Client: The target is a helix-turn-helix domain-containing protein from Serratia: MNTFRCCINQLAKERGITIKQIAQRIGVSRSTAVRMMNSDALSQSGRQMFAIAVGVTLKDINEICRMIDEMEGDFKKGDNHGH

The starting antibody Fv, numbered sequentially along each chain, is: VH: EVHLVESGGGLVQPGRSLRLSCAASGFTFSDHAMHWVRQAPGKGLEWVSDISKDSSYIGYADSVKGRFTVSRDNAKNSLYLQMNSLRGEDTAIYYCAKHPGGSYSILDRTLTVWGQGTTVTVSS VL: DIQMTQSPILLSASVGDRVTITCRASQSIGDYLNWYQQRTNGSPRLLIYAASNLLSGVPSRFSGSGSGTDFTLTINSLQPDDEADYYCQQSYENSPITFGAGTRLEIK

Backbone model:
Amino acid sequence: MNTFRCCINQLAKERGITIKQIAQRIGVSRSTAVRMMNSDALSQSGRQMFAIAVGVTLKDINEICRMIDEMEGDFKKGDNHGH
Amino acid sequence: EVHLVESGGGLVQPGRSLRLSCAASGFTFSDHAMHWVRQAPGKGLEWVSDISKDSSYIGYADSVKGRFTVSRDNAKNSLYLQMNSLRGEDTAIYYCAKHPGGSYSILDRTLTVWGQGTTVTVSS
Amino acid sequence: DIQMTQSPILLSASVGDRVTITCRASQSIGDYLNWYQQRTNGSPRLLIYAASNLLSGVPSRFSGSGSGTDFTLTINSLQPDDEADYYCQQSYENSPITFGAGTRLEIK
């Protein structure tokens, strides 16, 4: 699961923004925007472009990603705990 | 390794008091709001109380307001529930639970880790 | 307070069945809806957050959908390990957060 993609998808859904609109705001094709969202190597400046496109700060993106990562970690630990 | 362990449950008569504890480990307890949730025998989940990371915000279900007090000791990684004037309807398993620390509201109050619970039985 | 009405209360189904559990909020809560599973003698466990996001370890036969007031949890191709109680929970309001009354899923 790519946490950055999950974060951007959820923020876009909340704001009624399509991936096409994100791509337009960033200045790339829709397919390029999808490729960037799926990349493990997207730079902080790349992340900033998406933050602007969905109307949040880079700090907000990083916090949401950290919260998603924590929930994923908690779920895995809880799954093992039940034995 | 995140763990929450409740203790302090037992059999008590109506009108008496009981104090529950929840010991936390494996995460930075002082960065997280904490919750109490209870489950009466054969029944569903009922939120009881929450407390913010610094105790500046505390909430209670209407069914327990004025009788229960939540508190925390961040130096001891511990959450507490003081239960006074206990009634039969307070009979339940009491769980403590944490959610991810942070401020993104749609992820807030998502209870990602639950303890195994401690049983409170209020009976004559 | 936001009341969560969950149905059915009891659901009996066979391995391989597709089952649907519904949850209705008394007011719009956007996507602020979580689903929990509780197996016999176990603690509740988060499956789905923000209405439709599966945690990566949850089997793909589980799915969540809905927004606003009407939400569903769907299990495609029911397995024996899915026998449990299921709860929806709104996360829209701070005090109180509220749960549905639960759905007991039994395997025939």

Consultant: All structures and outcomes here are model predictions, and experiments might disagree.

Client: Take H:S103T, H:L107I and L:L55P, with H: for heavy chain, L: for light and target residues unprefixed. H:S103's backbone hydrogen-bonds to E63, H:L107 rests against M67 and M71, and L:L55 against M71 and F75. Do these edits weaken predicted binding?

Consultant: Yes, greatly. No reliable pose emerges. Reshaping both leucines may spoil the hydrophobic fit around M71.

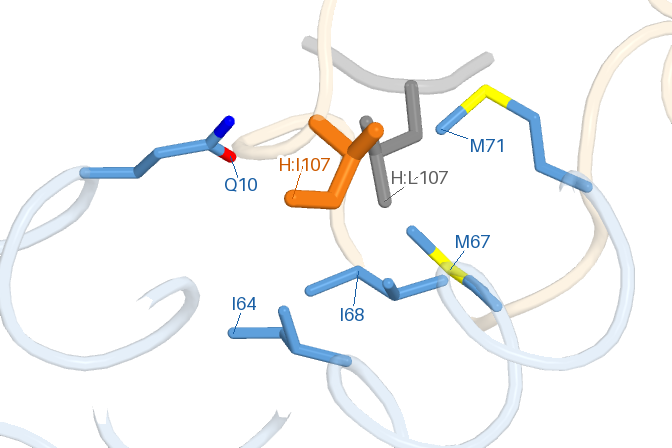
H:L107I near M67 and M71, with old side chains gray, new ones orange and target residues blue. Only one of the repeated predictions is pictured each time, with dashes for its possible hydrogen bonds; the description keeps to bonds found in a majority of the models.

Client: Next are H:S103T, H:T110V and H:T112S in CDR-H3. H:T110 grazes M71, while H:T112 touches M71 and hydrogen-bonds to D74. Is predicted binding better, or not?

Consultant: Not. It's worse, with an uncertain pose. Serine keeps the hydroxyl but lacks a methyl that may help against M71. H:S103T, shared with the previous design, is also suspect.

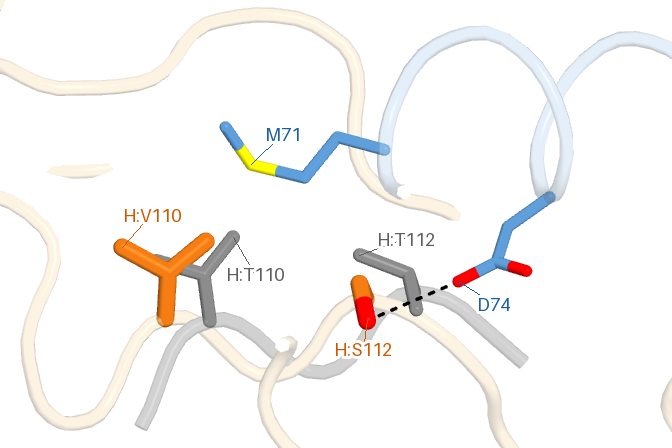
H:T112S and H:T110V beside M71 and D74.

Client: H:H32 hydrogen-bonds to E70, L:S56 to E72, and H:L107 meets the methionines. Is a design with H:H32Y, H:L107W and L:S56T predicted to outperform the reference, still our starting sequence?

Consultant: No, it underperforms badly, and its placement is unresolved. Tryptophan may be too bulky there, though no edit is isolated.

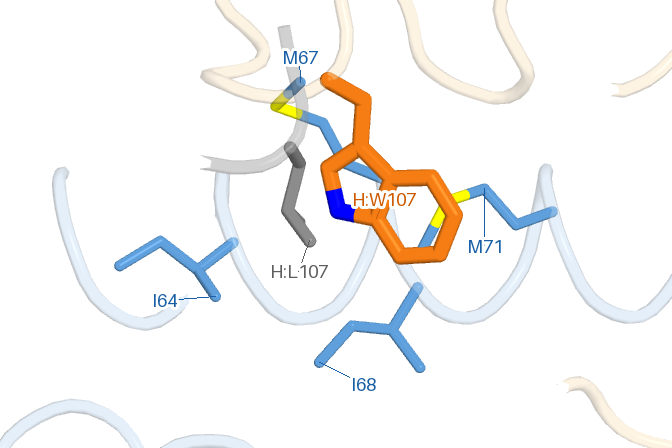
H:L107W near M67, I68 and M71, overlaid on the reference pose.

Client: H:Y104 contacts L11, I64 and M67 and hydrogen-bonds to E14. Framework residue L:Y49 touches M71, and L:S56 holds E72. Quick check on H:Y104R, L:Y49S and L:S56G: predicted gain, loss or wash?

Consultant: A large loss, without a dependable pose. Removing both aromatic rings plausibly strips away hydrophobic packing.

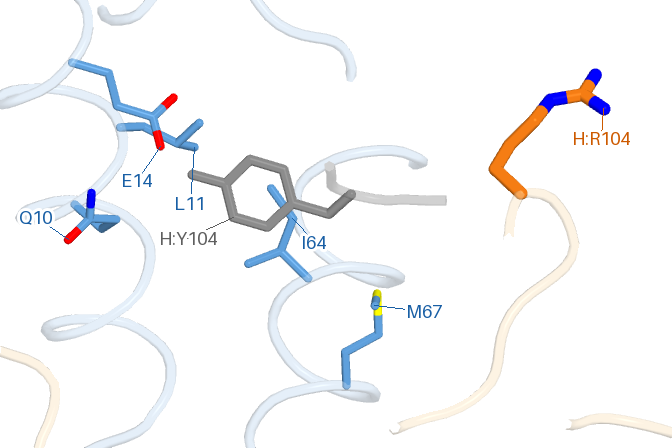
H:Y104R near L11, E14, I64 and M67, overlaid on the reference pose.

Client: H:Y104 reaches E14, I64 and M67, while H:T112 and H:V113 sit against D74. Do H:Y104I, H:T112I and H:V113W make a weaker predicted binder?

Consultant: Yes, much weaker, and its contacts are uncertain. The isoleucines lack the hydroxyls that bond to E14 and D74, so extra hydrophobicity may be a poor exchange.

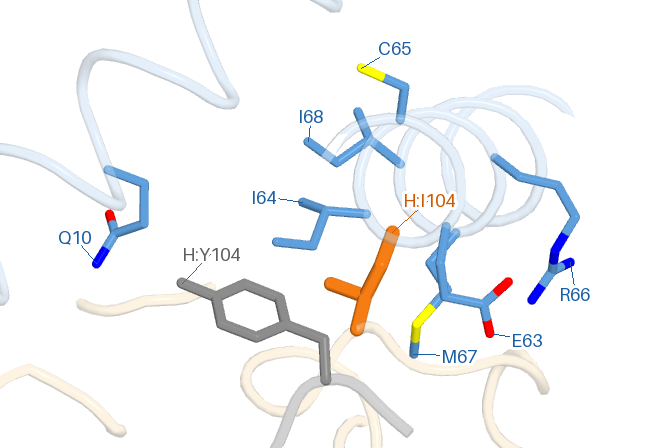
H:Y104I near I64 and M67, overlaid on the reference pose.

Client: H:I106 in CDR-H3 only brushes Q10 and E14. Is modelled binding better after H:I106R, or not?

Consultant: Better, yes, and this becomes the reference. The arginine lies against E14 and forms a salt bridge, likely the source of the gain. Meanwhile L:Y49 replaces L:N53 in bonding to Q10, and H:Y104 loses its packing against E14.

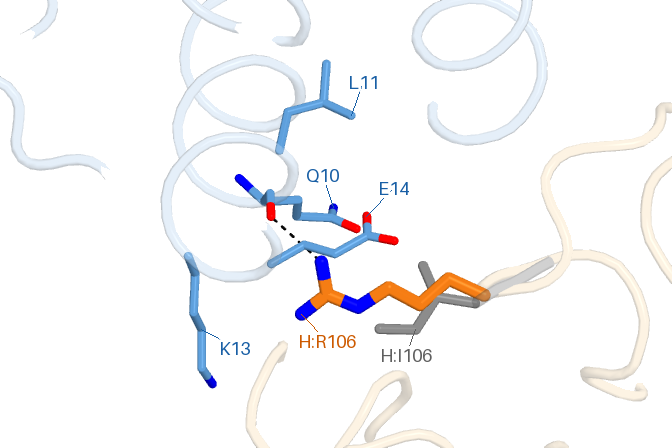
H:I106R beside Q10, K13 and E14.

Client: H:S103 bonds to E63, H:R106 pairs with E14, and H:L107 covers the methionines. Should H:S103Y, H:R106G and H:L107F be expected to outperform the reference?

Consultant: No, they fall far short, with no settled pose. Glycine cannot make the salt bridge, and the added rings may crowd the loop.

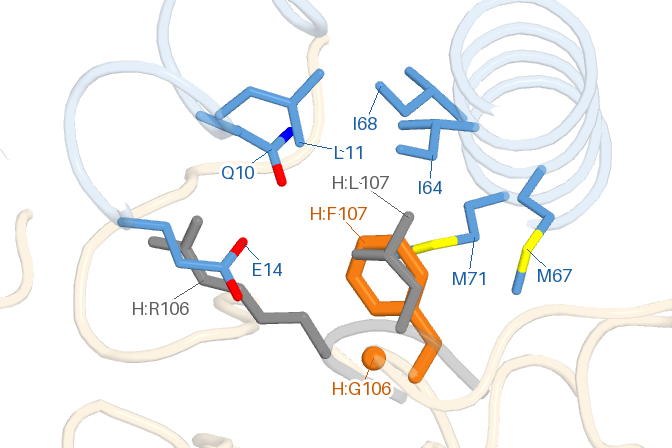
H:L107F and H:R106G near E14, M67 and M71, overlaid on the reference pose.

Client: H:G101's backbone bonds to R66 and E70. In CDR-L2, L:S52 bonds to K13 and L:L54 skims E72. H:G101I, L:S52L and L:L54V: computed gain, loss or wash?

Consultant: Loss. H:I101 touches E70 and keeps that backbone bond, but loses R66. H:P100 loses its E70 contact and H:S103 its E63 bonds, suggesting that the branched side chain displaces the loop. L:L52 merely grazes K13, and L:V54 makes no lasting contact.

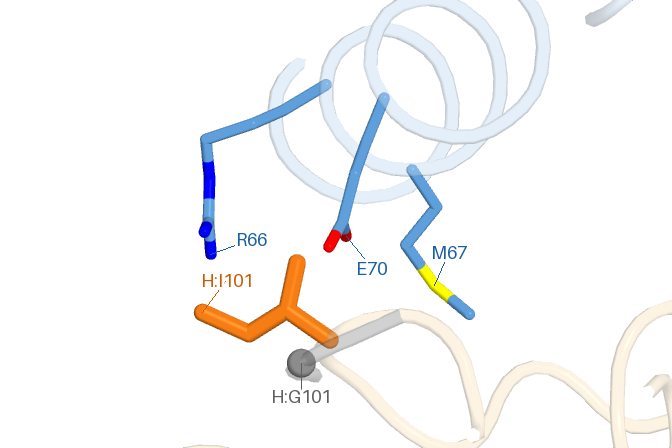
H:G101I beside R66, M67 and E70.

Client: H:A33 in CDR-H1 has no persistent target contact, H:G101 bonds to R66 and E70, and L:Y49 bonds to Q10 and touches M71. Do H:A33S, H:G101S and L:Y49F weaken predicted binding?

Consultant: No, they strengthen it greatly, and all enter the reference. H:S101 adds side-chain bonds to R66 and E70. L:F49 keeps M71 but gives up Q10, which now bonds to L:D31. L:A50's backbone bonds to K13, and H:Y104 regains its E14 packing. H:S33 still makes no regular contact. A better overall fit seems plausible, but no single edit can take the credit.

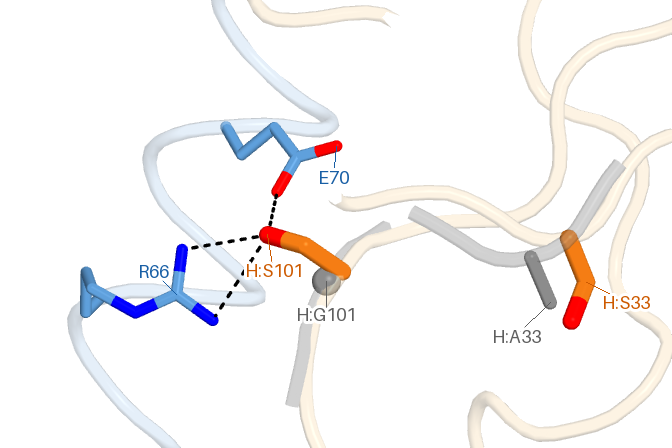
H:G101S and H:A33S, shown with R66 and E70.

Client: H:S101 has those bonds, H:T110 grazes M71, and L:S56 bonds to E72 and M1's backbone. Is predicted binding better after H:S101G, H:T110V and L:S56N, or not?

Consultant: Better, yes, so this is the new reference. H:G101 keeps only its backbone bond to R66, and H:V110 has no stable contact. L:N56 retains the backbone-mediated bonds to M1 and E72, trading a side-chain bond to E72 for packing. L:R45 gains contact with D79, L:F49 with C6, and L:L55 with E72. Closer light-chain packing may explain the gain, and the serine at H:101 appears dispensable.

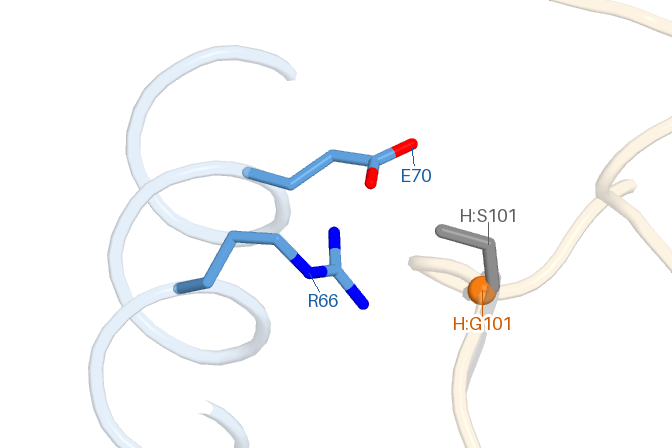
H:S101G beside R66 and E70.

Client: H:P100 nestles against M67, E70 and M71, with a backbone bond to R66. Does H:P100R outperform the reference in the predictions?

Consultant: No, it underperforms severely, and no trustworthy pose remains. This edit stands alone, so the position matters. Proline probably shapes the loop and fits the methionines as a long, charged chain cannot.

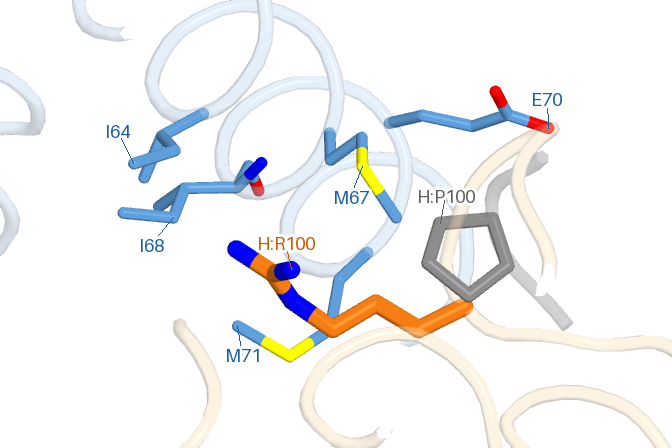
H:P100R near M67, E70 and M71, overlaid on the reference pose.

Client: H:Y104 and H:R106 both engage E14, and L:S52 bonds to K13. H:Y104W, H:R106E and L:S52A: predicted gain, loss or wash?

Consultant: A heavy loss, with the pose in doubt. Glutamate likely repels E14, and the other edits remove hydrogen-bonding hydroxyls.

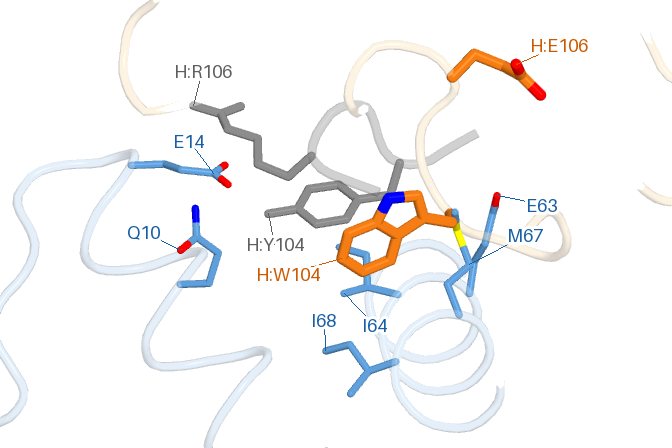
H:Y104W and H:R106E near E14, I64 and M67, overlaid on the reference pose.

Client: H:G101 bonds to R66 and H:Y104 to E14. In CDR-L1, L:D31 bonds to Q10 and salt-bridges K13, though close to the like-charged E14. Do H:G101E, H:Y104K and L:D31L weaken modelled binding?

Consultant: Yes, sharply, leaving no credible pose. Leucine forfeits the K13 pairing, lysine lacks tyrosine's ring, and glutamate may clash with E70's charge.

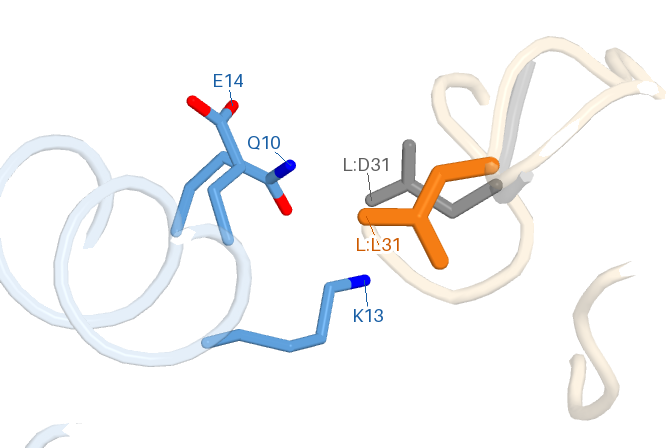
L:D31L near Q10, K13 and E14, overlaid on the reference pose.

Client: H:K98 salt-bridges E70 and D74, H:T112 bonds to D74, and L:A50's backbone to K13. Is predicted binding better after H:K98R, H:T112D and L:A50L, or not?

Consultant: Not. It's far worse, and the arrangement is unclear. Aspartate beside D74 probably brings repulsion, while the larger arginine and leucine may not fit.

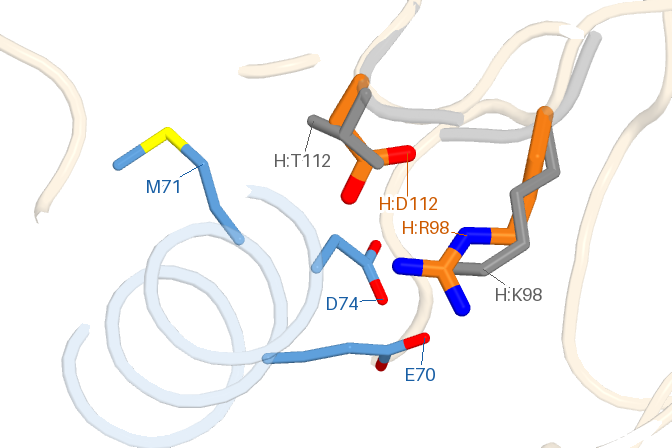
H:T112D and H:K98R near E70, M71 and D74, overlaid on the reference pose.

Client: H:L107 contacts M67, I68 and M71, L:D31 engages K13 and Q10, and L:N53 again bonds to Q10. Are H:L107R, L:D31S and L:N53Q predicted to outperform the reference?

Consultant: No, they trail it by a wide margin, with no firm pose. Arginine likely suits that hydrophobic patch poorly, and serine cannot salt-bridge K13.

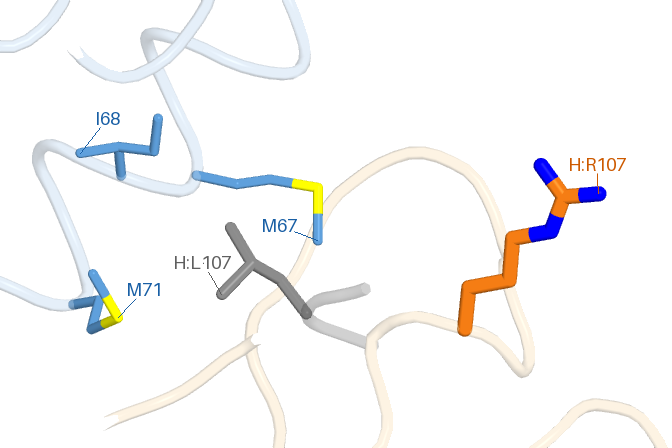
H:L107R near M67, I68 and M71, overlaid on the reference pose.

Client: Which design is best overall?

Consultant: The one carrying H:A33S, H:I106R, H:T110V, L:Y49F and L:S56N. It is predicted to bind far better than the start, with a confidently modelled interface: VH: EVHLVESGGGLVQPGRSLRLSCAASGFTFSDHSMHWVRQAPGKGLEWVSDISKDSSYIGYADSVKGRFTVSRDNAKNSLYLQMNSLRGEDTAIYYCAKHPGGSYSRLDRVLTVWGQGTTVTVSS VL: DIQMTQSPILLSASVGDRVTITCRASQSIGDYLNWYQQRTNGSPRLLIFAASNLLNGVPSRFSGSGSGTDFTLTINSLQPDDEADYYCQQSYENSPITFGAGTRLEIK

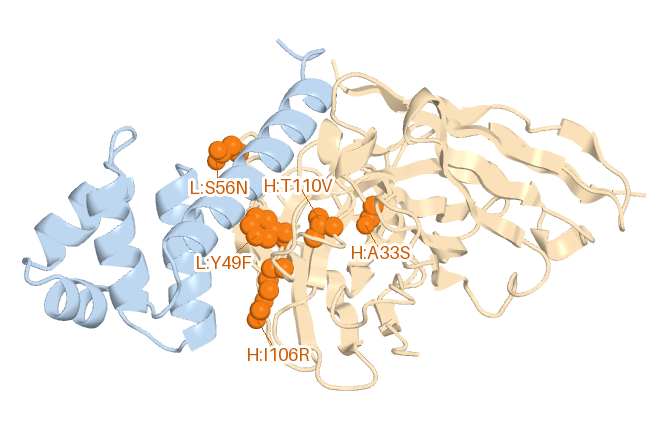
The final complex, with target pale blue, binder pale orange and side chains differing from the start as orange spheres.

Client: What does this target want from a binder?

Consultant: The predictions favor hydrophobic cover over I64, M67, I68, M71 and F75, supplied by H:P100, H:Y104, H:L107, L:F49 and L:L55. Around it they favor complementary charges: H:R106 for E14, H:K98 for E70 and D74, L:D31 for K13, and L:R45 for D79. Hydrogen bonds come from hydroxyls at H:S103, H:Y104, H:T112 and L:S52, and from H:H32, L:N53 and L:N56. Glycine or serine suits H:101.

They disfavor arginine at H:100, replacing H:Y104 or H:L107, bulk at H:101, and acids facing E14 or D74. Only H:I106R and H:P100R appear alone, so the other preferences are inferred from contacts and combined edits.